Researcher: The target is a macro domain-containing protein from a viral metagenome, possibly just one domain of it, and the binder is a 77-residue helical minibinder.

Target sequence: MEEIFGDIWEHHKASRWVVITTNGEVRNDGACVMGRGVAKQAATKFPKLAYELGNKIASAGNNVYVFDDLKLITLPVKHHWKDKADLSLIERSLQQLVAWADTPPRKHGKFYIVRAGVGNGKLDWEKDVKPLFERYLDDRFVVVQN

Starting binder: MSRLAREERADEEAAAADVRRKIARLRRDGSPRARREIEILQRLLRAIERYLRDPGSMSEDEADELFSRVDYLLATI

Modelled complex:
């Protein structure tokens, strides 16, 4: 697992798979809450995304979801936007992500992912989250930080 | 300031503008419910404005919660 500095949206412009972090709360109008950071940026860039994600959460739960046409993956780290990031949820999300990435042709892919739970979940990257990422993610995954 | 940081700042400023527009619409309503909703939104707007003047005035987690609450409430109110 490589860690780099940069703008994750530059990788997206280069037609690379991007993984962003999300929560599981759906607004009264059906959209997933996308308040700040990379989640908000994704919702701004793709105006239907929050509504599509909200529908998937409402029908199938707070899971990893893949948006093939956008080359975008949503990885839940919170049950609700008011909650702390939840390490058990992050672990389950990583398991779901890897299961998807292990399907052909994804076995030879490259995926760019933000740090989970840092800055918006009260978790420490080095102590709490990075060991979990290293347990599940291999060298197909590149962690991008600002 | 990086392009990513400028985009984030622009999103945060847009959130403040959305709250101001919602308050203006609620003022035209005038009902007791609308007055209560304005009070809630005014507290959020003051917090946003404090953050925009001084991002160090709250932690990153506090800012994330603030803007998520705004996103939620603008769709609810």
């Amino acid at each position: 697992m490589e860690e780099i500095f940069g703008d994750i949206w530059e990788h997206h412009k280069a037609s690379r798979w991007v993984v962003i972090t999300t929560n599981g709360e759906v607004r009264n109008d059906g959209a997933c809450v996308m308040g700040r950071g990379v989640a908000k940026q994704a919702a701004t860039k793709f105006p239907k995304l929050a509504y599509e994600l909200g529908n998937k959460i409402a029908s199938a739960g707070n899971n990893v979801y893949v948006f093939d046409d956008l080359k975008l993956i949503t990885l839940p780290v919170k049950h609700h936007w008011k909650d702390k990031a939840d390490l058990s949820l992050i672990e389950r999300s990583l398991q779901q992500l890897v299961a998807w990435a292990d399907t052909p042709p994804r076995k030879h892919g490259k995926f760019y992912i933000v740090r989970a739970g840092v800055g918006n979940g009260k978790l420490d990257w080095e102590k709490d989250v990075k060991p979990l990422f290293e347990r599940y993610l291999d060298d197909r995954f590149v962690v991008v930080q600002n | 300031m990086s392009r990513l940081a400028r985009e984030e700042r622009a999103d945060e400023e847009a959130a403040a503008a959305d709250v101001r527009r919602k308050i203006a619409r609620l003022r035209r309503d005038g009902s007791p419910r609308a007055r209560r909703e304005i009070e809630i939104l005014q507290r959020l707007l003051r917090a946003i404005e404090r953050y925009l003047r001084d991002p160090g005035s709250m932690s990153e987690d506090e800012a994330d919660e603030l803007f998520s609450r705004v996103d939620y409430l603008l769709a609810t109110i």

Where does the binder sit?

Modeller: Its first and third helices lie against the target loops carrying R27, V33 to G37, K78 to K84 and G119 to G121, and the target helix bearing K40 to K45. All structures and binding effects here are predictions from modelled interfaces, not measurements.

Researcher: Each candidate carries one mutation in the binder and is compared with the parent sequence, the best design so far. What does L4M do in the first helix?

Modeller: It is predicted to be tolerated, with no real change, so the parent sequence stays. Leucine and methionine both rest against the target's D7, and either hydrophobic side chain seems adequate there.

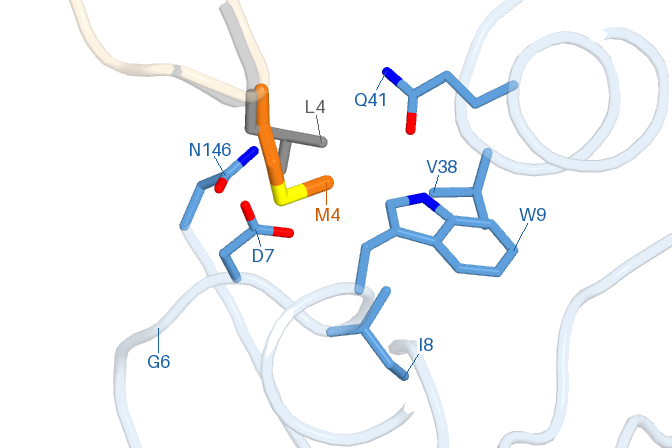
L4M beside target D7, I8 and W9, with the old side chain gray, the new one orange and target residues blue. Each close-up shows one of several predicted models, with close polar atoms joined by dashes; the discussion ignores those that don't recur across predictions.

Researcher: And Y72I, in the third helix?

Modeller: That is predicted to be severely damaging. The tyrosine lies against target E25, R27, V33 and W81, and with isoleucine the binder has no reliable placement. A short, branched side chain probably cannot cover the same surface as the ring.

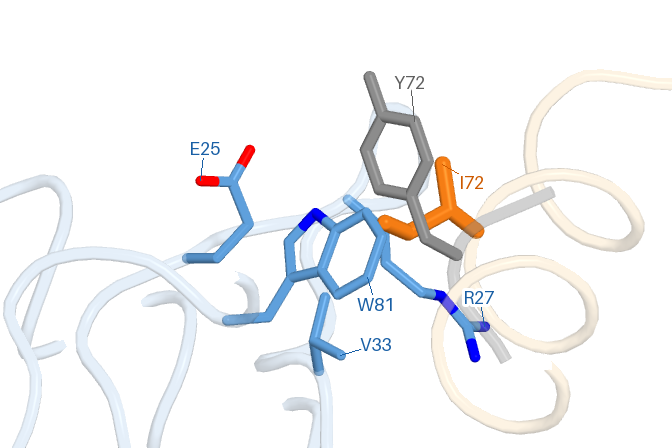
Y72I with target E25, R27, V33 and W81.

Researcher: What about S68D, one turn earlier?

Modeller: This mutation is predicted to be highly advantageous. Serine only packs against the target's W81. Aspartate keeps that contact, reaches V33, hydrogen-bonds to the G35 backbone and forms a salt bridge with K78. A short carboxylate appears well suited to a spot offering both a backbone donor and a positive charge. Elsewhere, binder E8 trades its salt bridge with target R36 for a hydrogen bond to the G37 backbone. This candidate becomes the parent sequence.

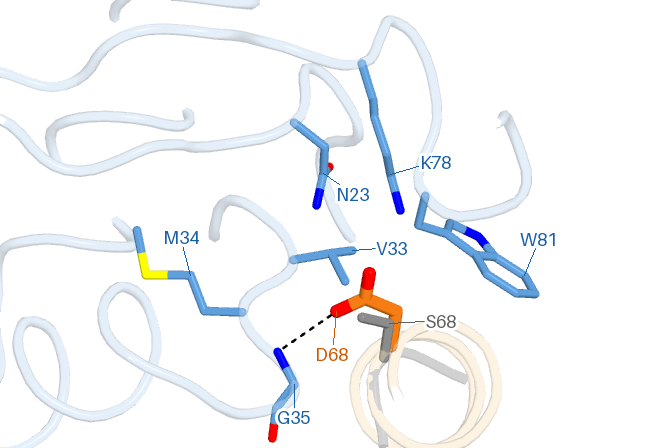
S68D among target V33, M34, G35, K78 and W81.

Researcher: How does E12I fare in the first helix?

Modeller: The prediction is that it is strongly damaging. The glutamate packs against the target's R36 and pairs with its charge. Isoleucine cannot make that salt bridge, which may be why the modelled binding arrangement becomes uncertain.

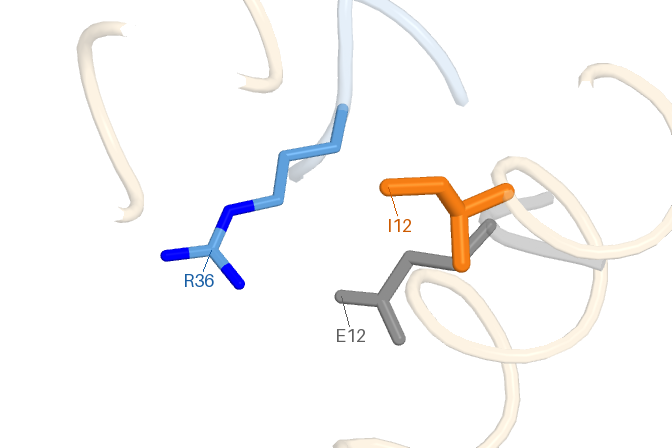
E12I near target R36, with the variant overlaid on the parent's pose.

Researcher: What happens with E8D?

Modeller: It is predicted to be damaging. Glutamate lies along target R36 and hydrogen-bonds to the G37 backbone, whereas aspartate gives up both and bonds to Q41. The charge is unchanged, so reach seems to matter here.

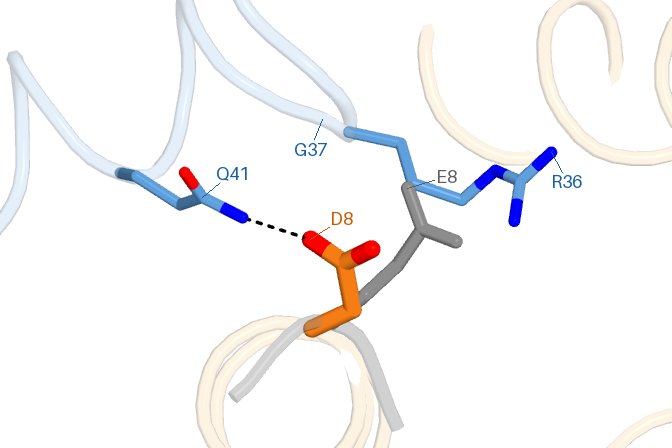
E8D with target R36, G37 and Q41.

Researcher: And D11N, in the same helix?

Modeller: D11N is predicted to be damaging. Asparagine keeps the aspartate's packing against target K40 and adds a hydrogen bond to T44. Losing a negative charge beside the lysine may cost more than that bond provides, although no salt bridge appears there in the parent sequence.

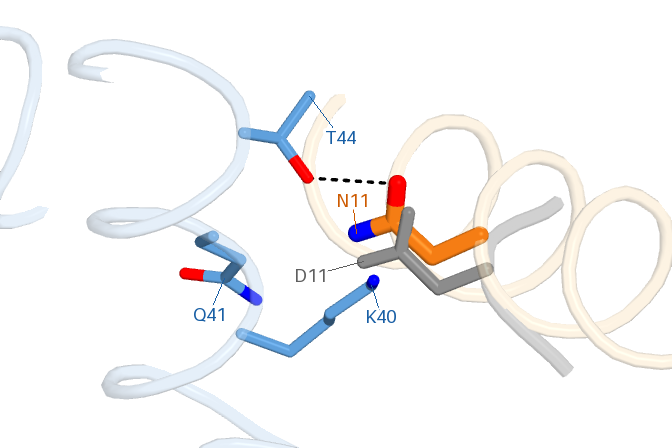
D11N next to target K40, Q41 and T44.

Researcher: What does D11Q do?

Modeller: It is predicted to be heavily damaging. Glutamine also hydrogen-bonds to the target's T44, but the packing against K40 disappears. It differs from aspartate in both charge and length, which could explain the larger loss.

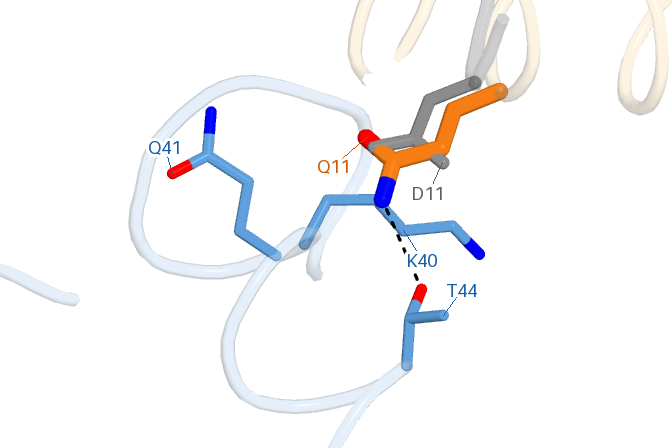
D11Q and target K40, Q41 and T44.

Researcher: And D11E?

Modeller: This one is predicted to be damaging, though less so than glutamine. Glutamate stays against target K40 and bonds to the G37 backbone, while binder E8 loses its own bond to that backbone and pairs with R36. Charge alone is evidently not enough. Together, these candidates suggest that position 11 favors a side chain both short and acidic.

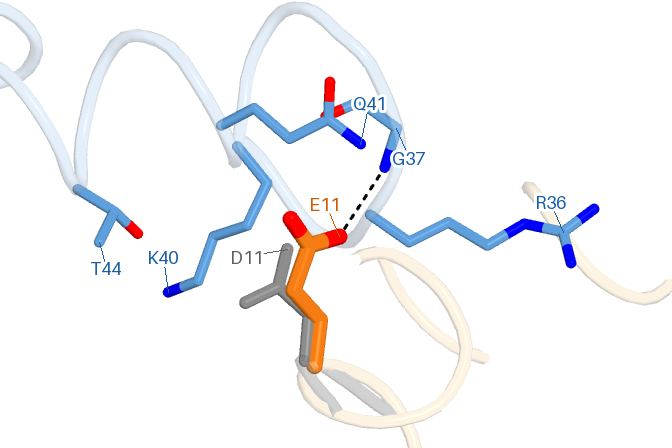
D11E with target R36, G37, K40, Q41 and T44.

Researcher: What is the outcome for A63V, in the third helix?

Modeller: It is predicted to be very damaging. Alanine only grazes the target's R36, while valine packs against it. Meanwhile binder E12 loses its packing on R36, and E8 swaps its bond to target G37 for a salt bridge with R36. The added bulk may disturb how the arginine sits among its partners.

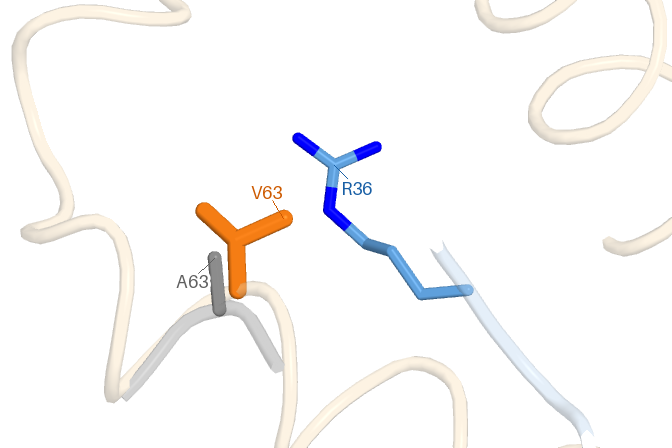
A63V beside target R36.

Researcher: How about Y72E?

Modeller: Y72E is predicted to be severely damaging. The ring's contacts with target E25, R27, V33 and W81 give way to a complex that cannot be modelled with confidence. Glutamate might pair with R27, but it would also sit near E25. Since isoleucine fares badly too, the broad aromatic surface is probably what counts.

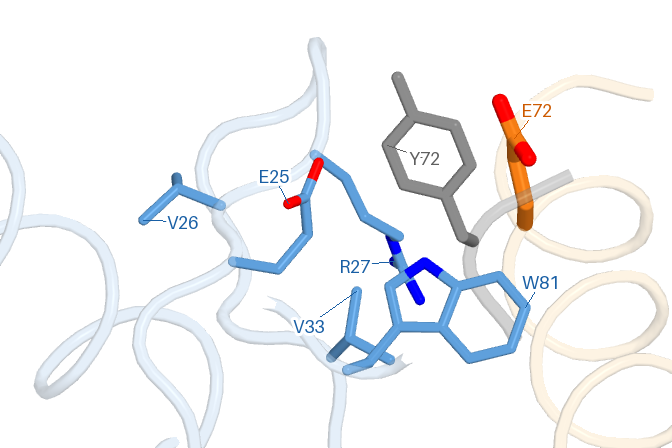
Y72E among target E25, V26, R27, V33 and W81.

Researcher: What does A75D bring, further along that helix?

Modeller: A strongly damaging effect is predicted. Alanine simply rests on the target's R27. Aspartate also touches N28 and D29 and hydrogen-bonds to their backbones, but that puts it close to the negative charge of D29. Repulsion plausibly outweighs the added contacts.

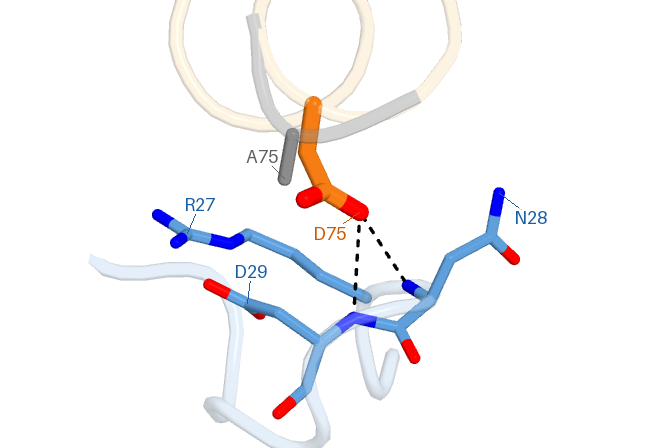
A75D with target R27, N28 and D29.

Researcher: Back in the first helix, what about E12A?

Modeller: It is predicted to be highly damaging. Without the glutamate's packing and salt bridge to target R36, no dependable binding position emerges. Small alanine and bulky isoleucine give the same result, which points to the missing carboxylate more than to crowding.

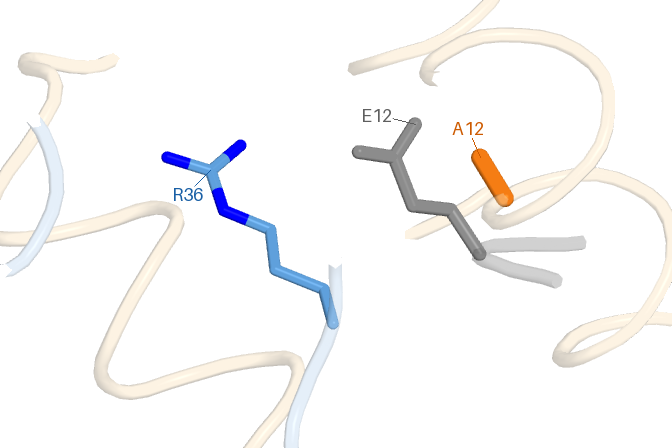
E12A near target R36.

Researcher: And D64L, in the third helix?

Modeller: The prediction is for a severely damaging mutation. The aspartate makes another salt bridge to the target's R36, and with leucine the binder's placement is unclear. Leucine is similarly branched but nonpolar, so the arginine likely needs this charged partner even with other acids nearby.

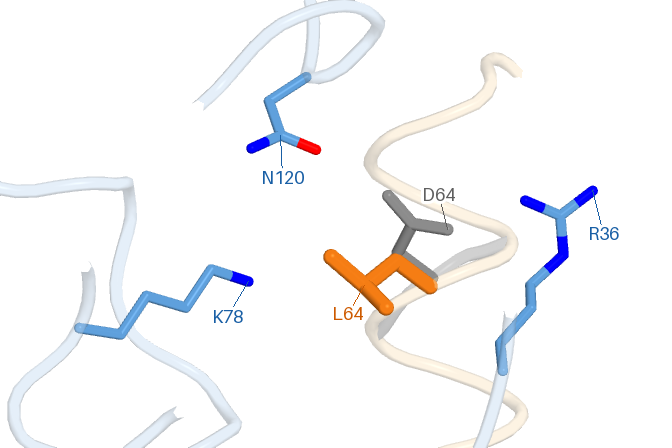
D64L with target R36, K78 and N120.

Researcher: What does Y51R do in the second helix?

Modeller: It is predicted to be strongly damaging. Tyrosine hydrogen-bonds to target R36, whereas arginine brings a like charge close to it and presumably repels it. Binder E8 also loses its bond to target G37, and binder E12 and D71 lose packing against target R36 and M34, respectively.

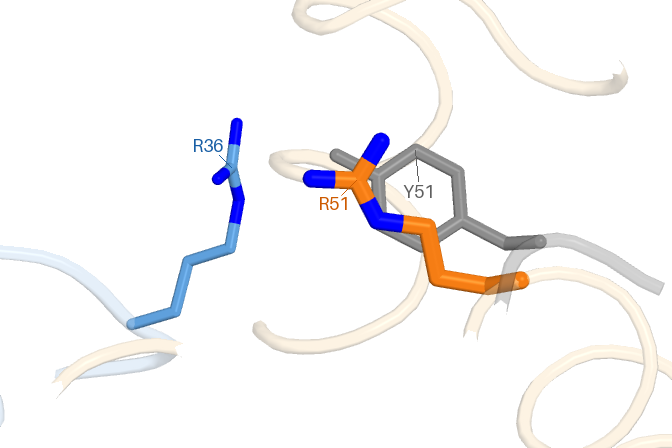
Y51R beside target R36.

Researcher: How does D71M fare in the third helix?

Modeller: D71M is predicted to be heavily damaging. The aspartate forms a salt bridge with target R27, packs against V33 and M34, and hydrogen-bonds to the M34 backbone. With methionine, the model finds no convincing arrangement. It could offer packing, but hardly replaces those polar links, which likely hold the helix on this loop.

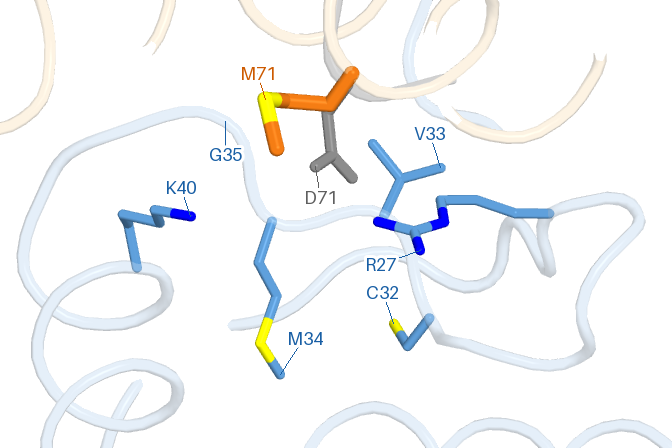
D71M with target R27, V33, M34 and G35, the variant overlaid on the parent's pose.

Researcher: And Y51W?

Modeller: It is predicted to be very damaging. Tryptophan merely brushes the target's R36, and the tyrosine's hydrogen bond is gone. The same contacts of binder E8, E12 and D71 vanish as with arginine, despite some gains elsewhere. Both replacements suggest that a well-placed hydroxyl matters here, beyond size or aromatic character.

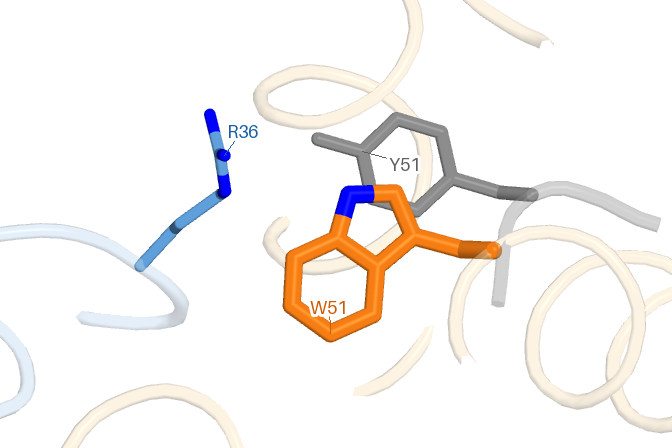
Y51W next to target R36.

Researcher: What about E65R, in the third helix?

Modeller: This is predicted to be tolerated, about level with the parent sequence, which is kept. Glutamate packs against target W81, while arginine packs against K82. Neither makes a salt bridge with the target, which may be why reversing the charge matters so little.

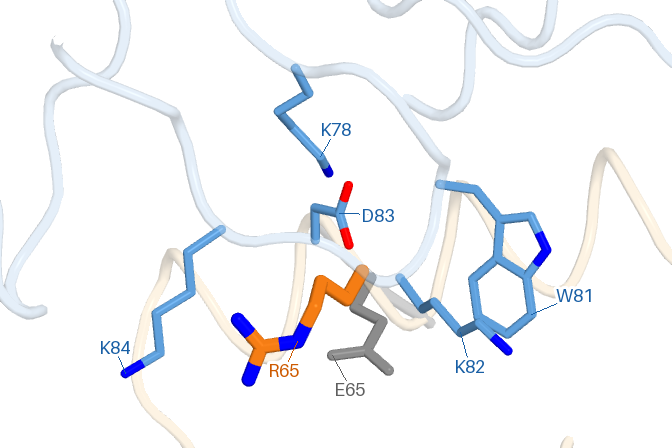
E65R among target K78, W81, K82, D83 and K84.

Researcher: What does E7D do in the first helix?

Modeller: It is predicted to be damaging. In the parent sequence, glutamate only skims target Q41 and K45, and aspartate keeps just the faint contact with Q41. Shortening may draw the charge away from the lysine, but such light contacts do not fully explain the loss.

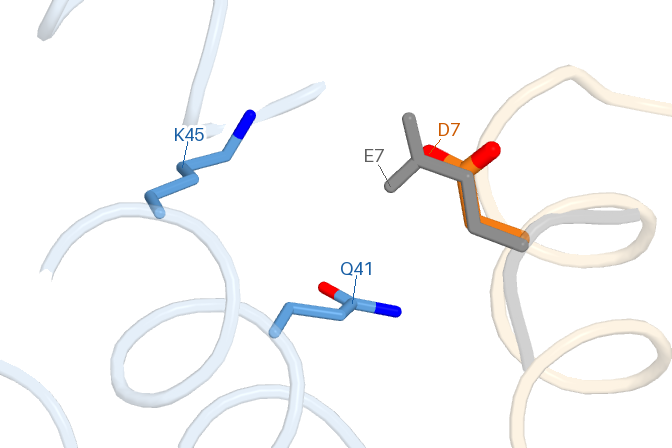
E7D with target Q41 and K45.

Researcher: And T76N, near the binder's C-terminus?

Modeller: That mutation is predicted to be advantageous. Threonine hydrogen-bonds to the target's N28, while asparagine bonds to that residue's backbone and packs against it. The amide's extra reach may give a closer fit to the loop. Binder E7 also gains packing on target Q41, and E8 regains its salt bridge with R36, so the benefit may not be wholly local. This candidate becomes the parent sequence.

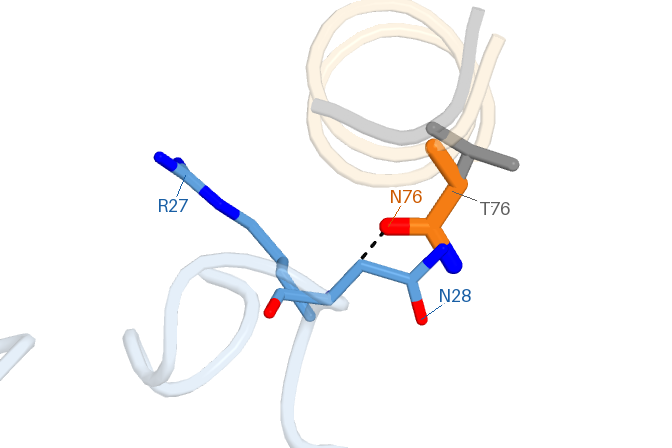
T76N beside target R27 and N28.

Researcher: Which design comes out best overall?

Modeller: The one carrying S68D and T76N. It is predicted to bind far better than the starting design, and its interface is modelled with confidence.

Final binder: MSRLAREERADEEAAAADVRRKIARLRRDGSPRARREIEILQRLLRAIERYLRDPGSMSEDEADELFDRVDYLLANI

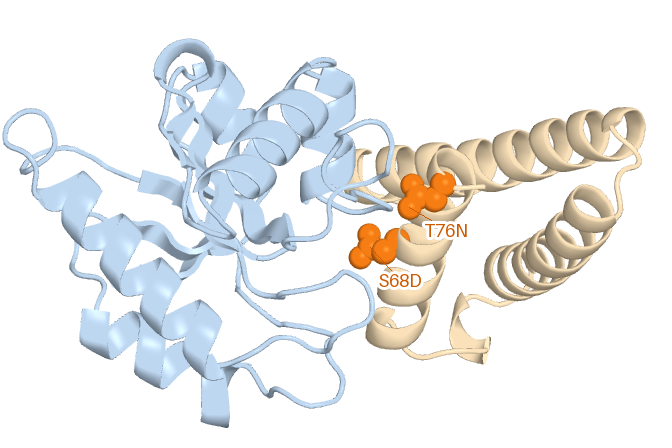
The whole final complex, with the target pale blue, the binder pale orange and the side chains changed by S68D and T76N as orange spheres.

Researcher: So what does this target want from a binder?

Modeller: The predictions favor surrounding the target's R36 with acidic and hydrogen-bonding partners. On the binder, that means glutamates at 8 and 12, aspartate at 64 and tyrosine at 51, with a small alanine at 63 leaving room. Binder E60 and F67 also contact R36, but no candidate varies them.

Along the third helix, they favor aspartates at 68 and 71, each joining a target charge, K78 or R27, to the backbone of the neighboring loop. Position 72 suits a broad tyrosine ring against target V33 and W81, and position 76 an asparagine against N28. In the first helix, a short aspartate at 11 suits target K40, and the longer glutamate at 7 suits K45. Binder positions 4 and 65 look more permissive.

The predictions argue against replacing the key acids with nonpolar residues, changing the length of those at 7, 8 and 11, adding bulk or positive charge beside target R36, and placing an acid at 75 near target D29. Extra contacts alone do not ensure better predicted binding, since each side chain's charge and reach must also suit its place.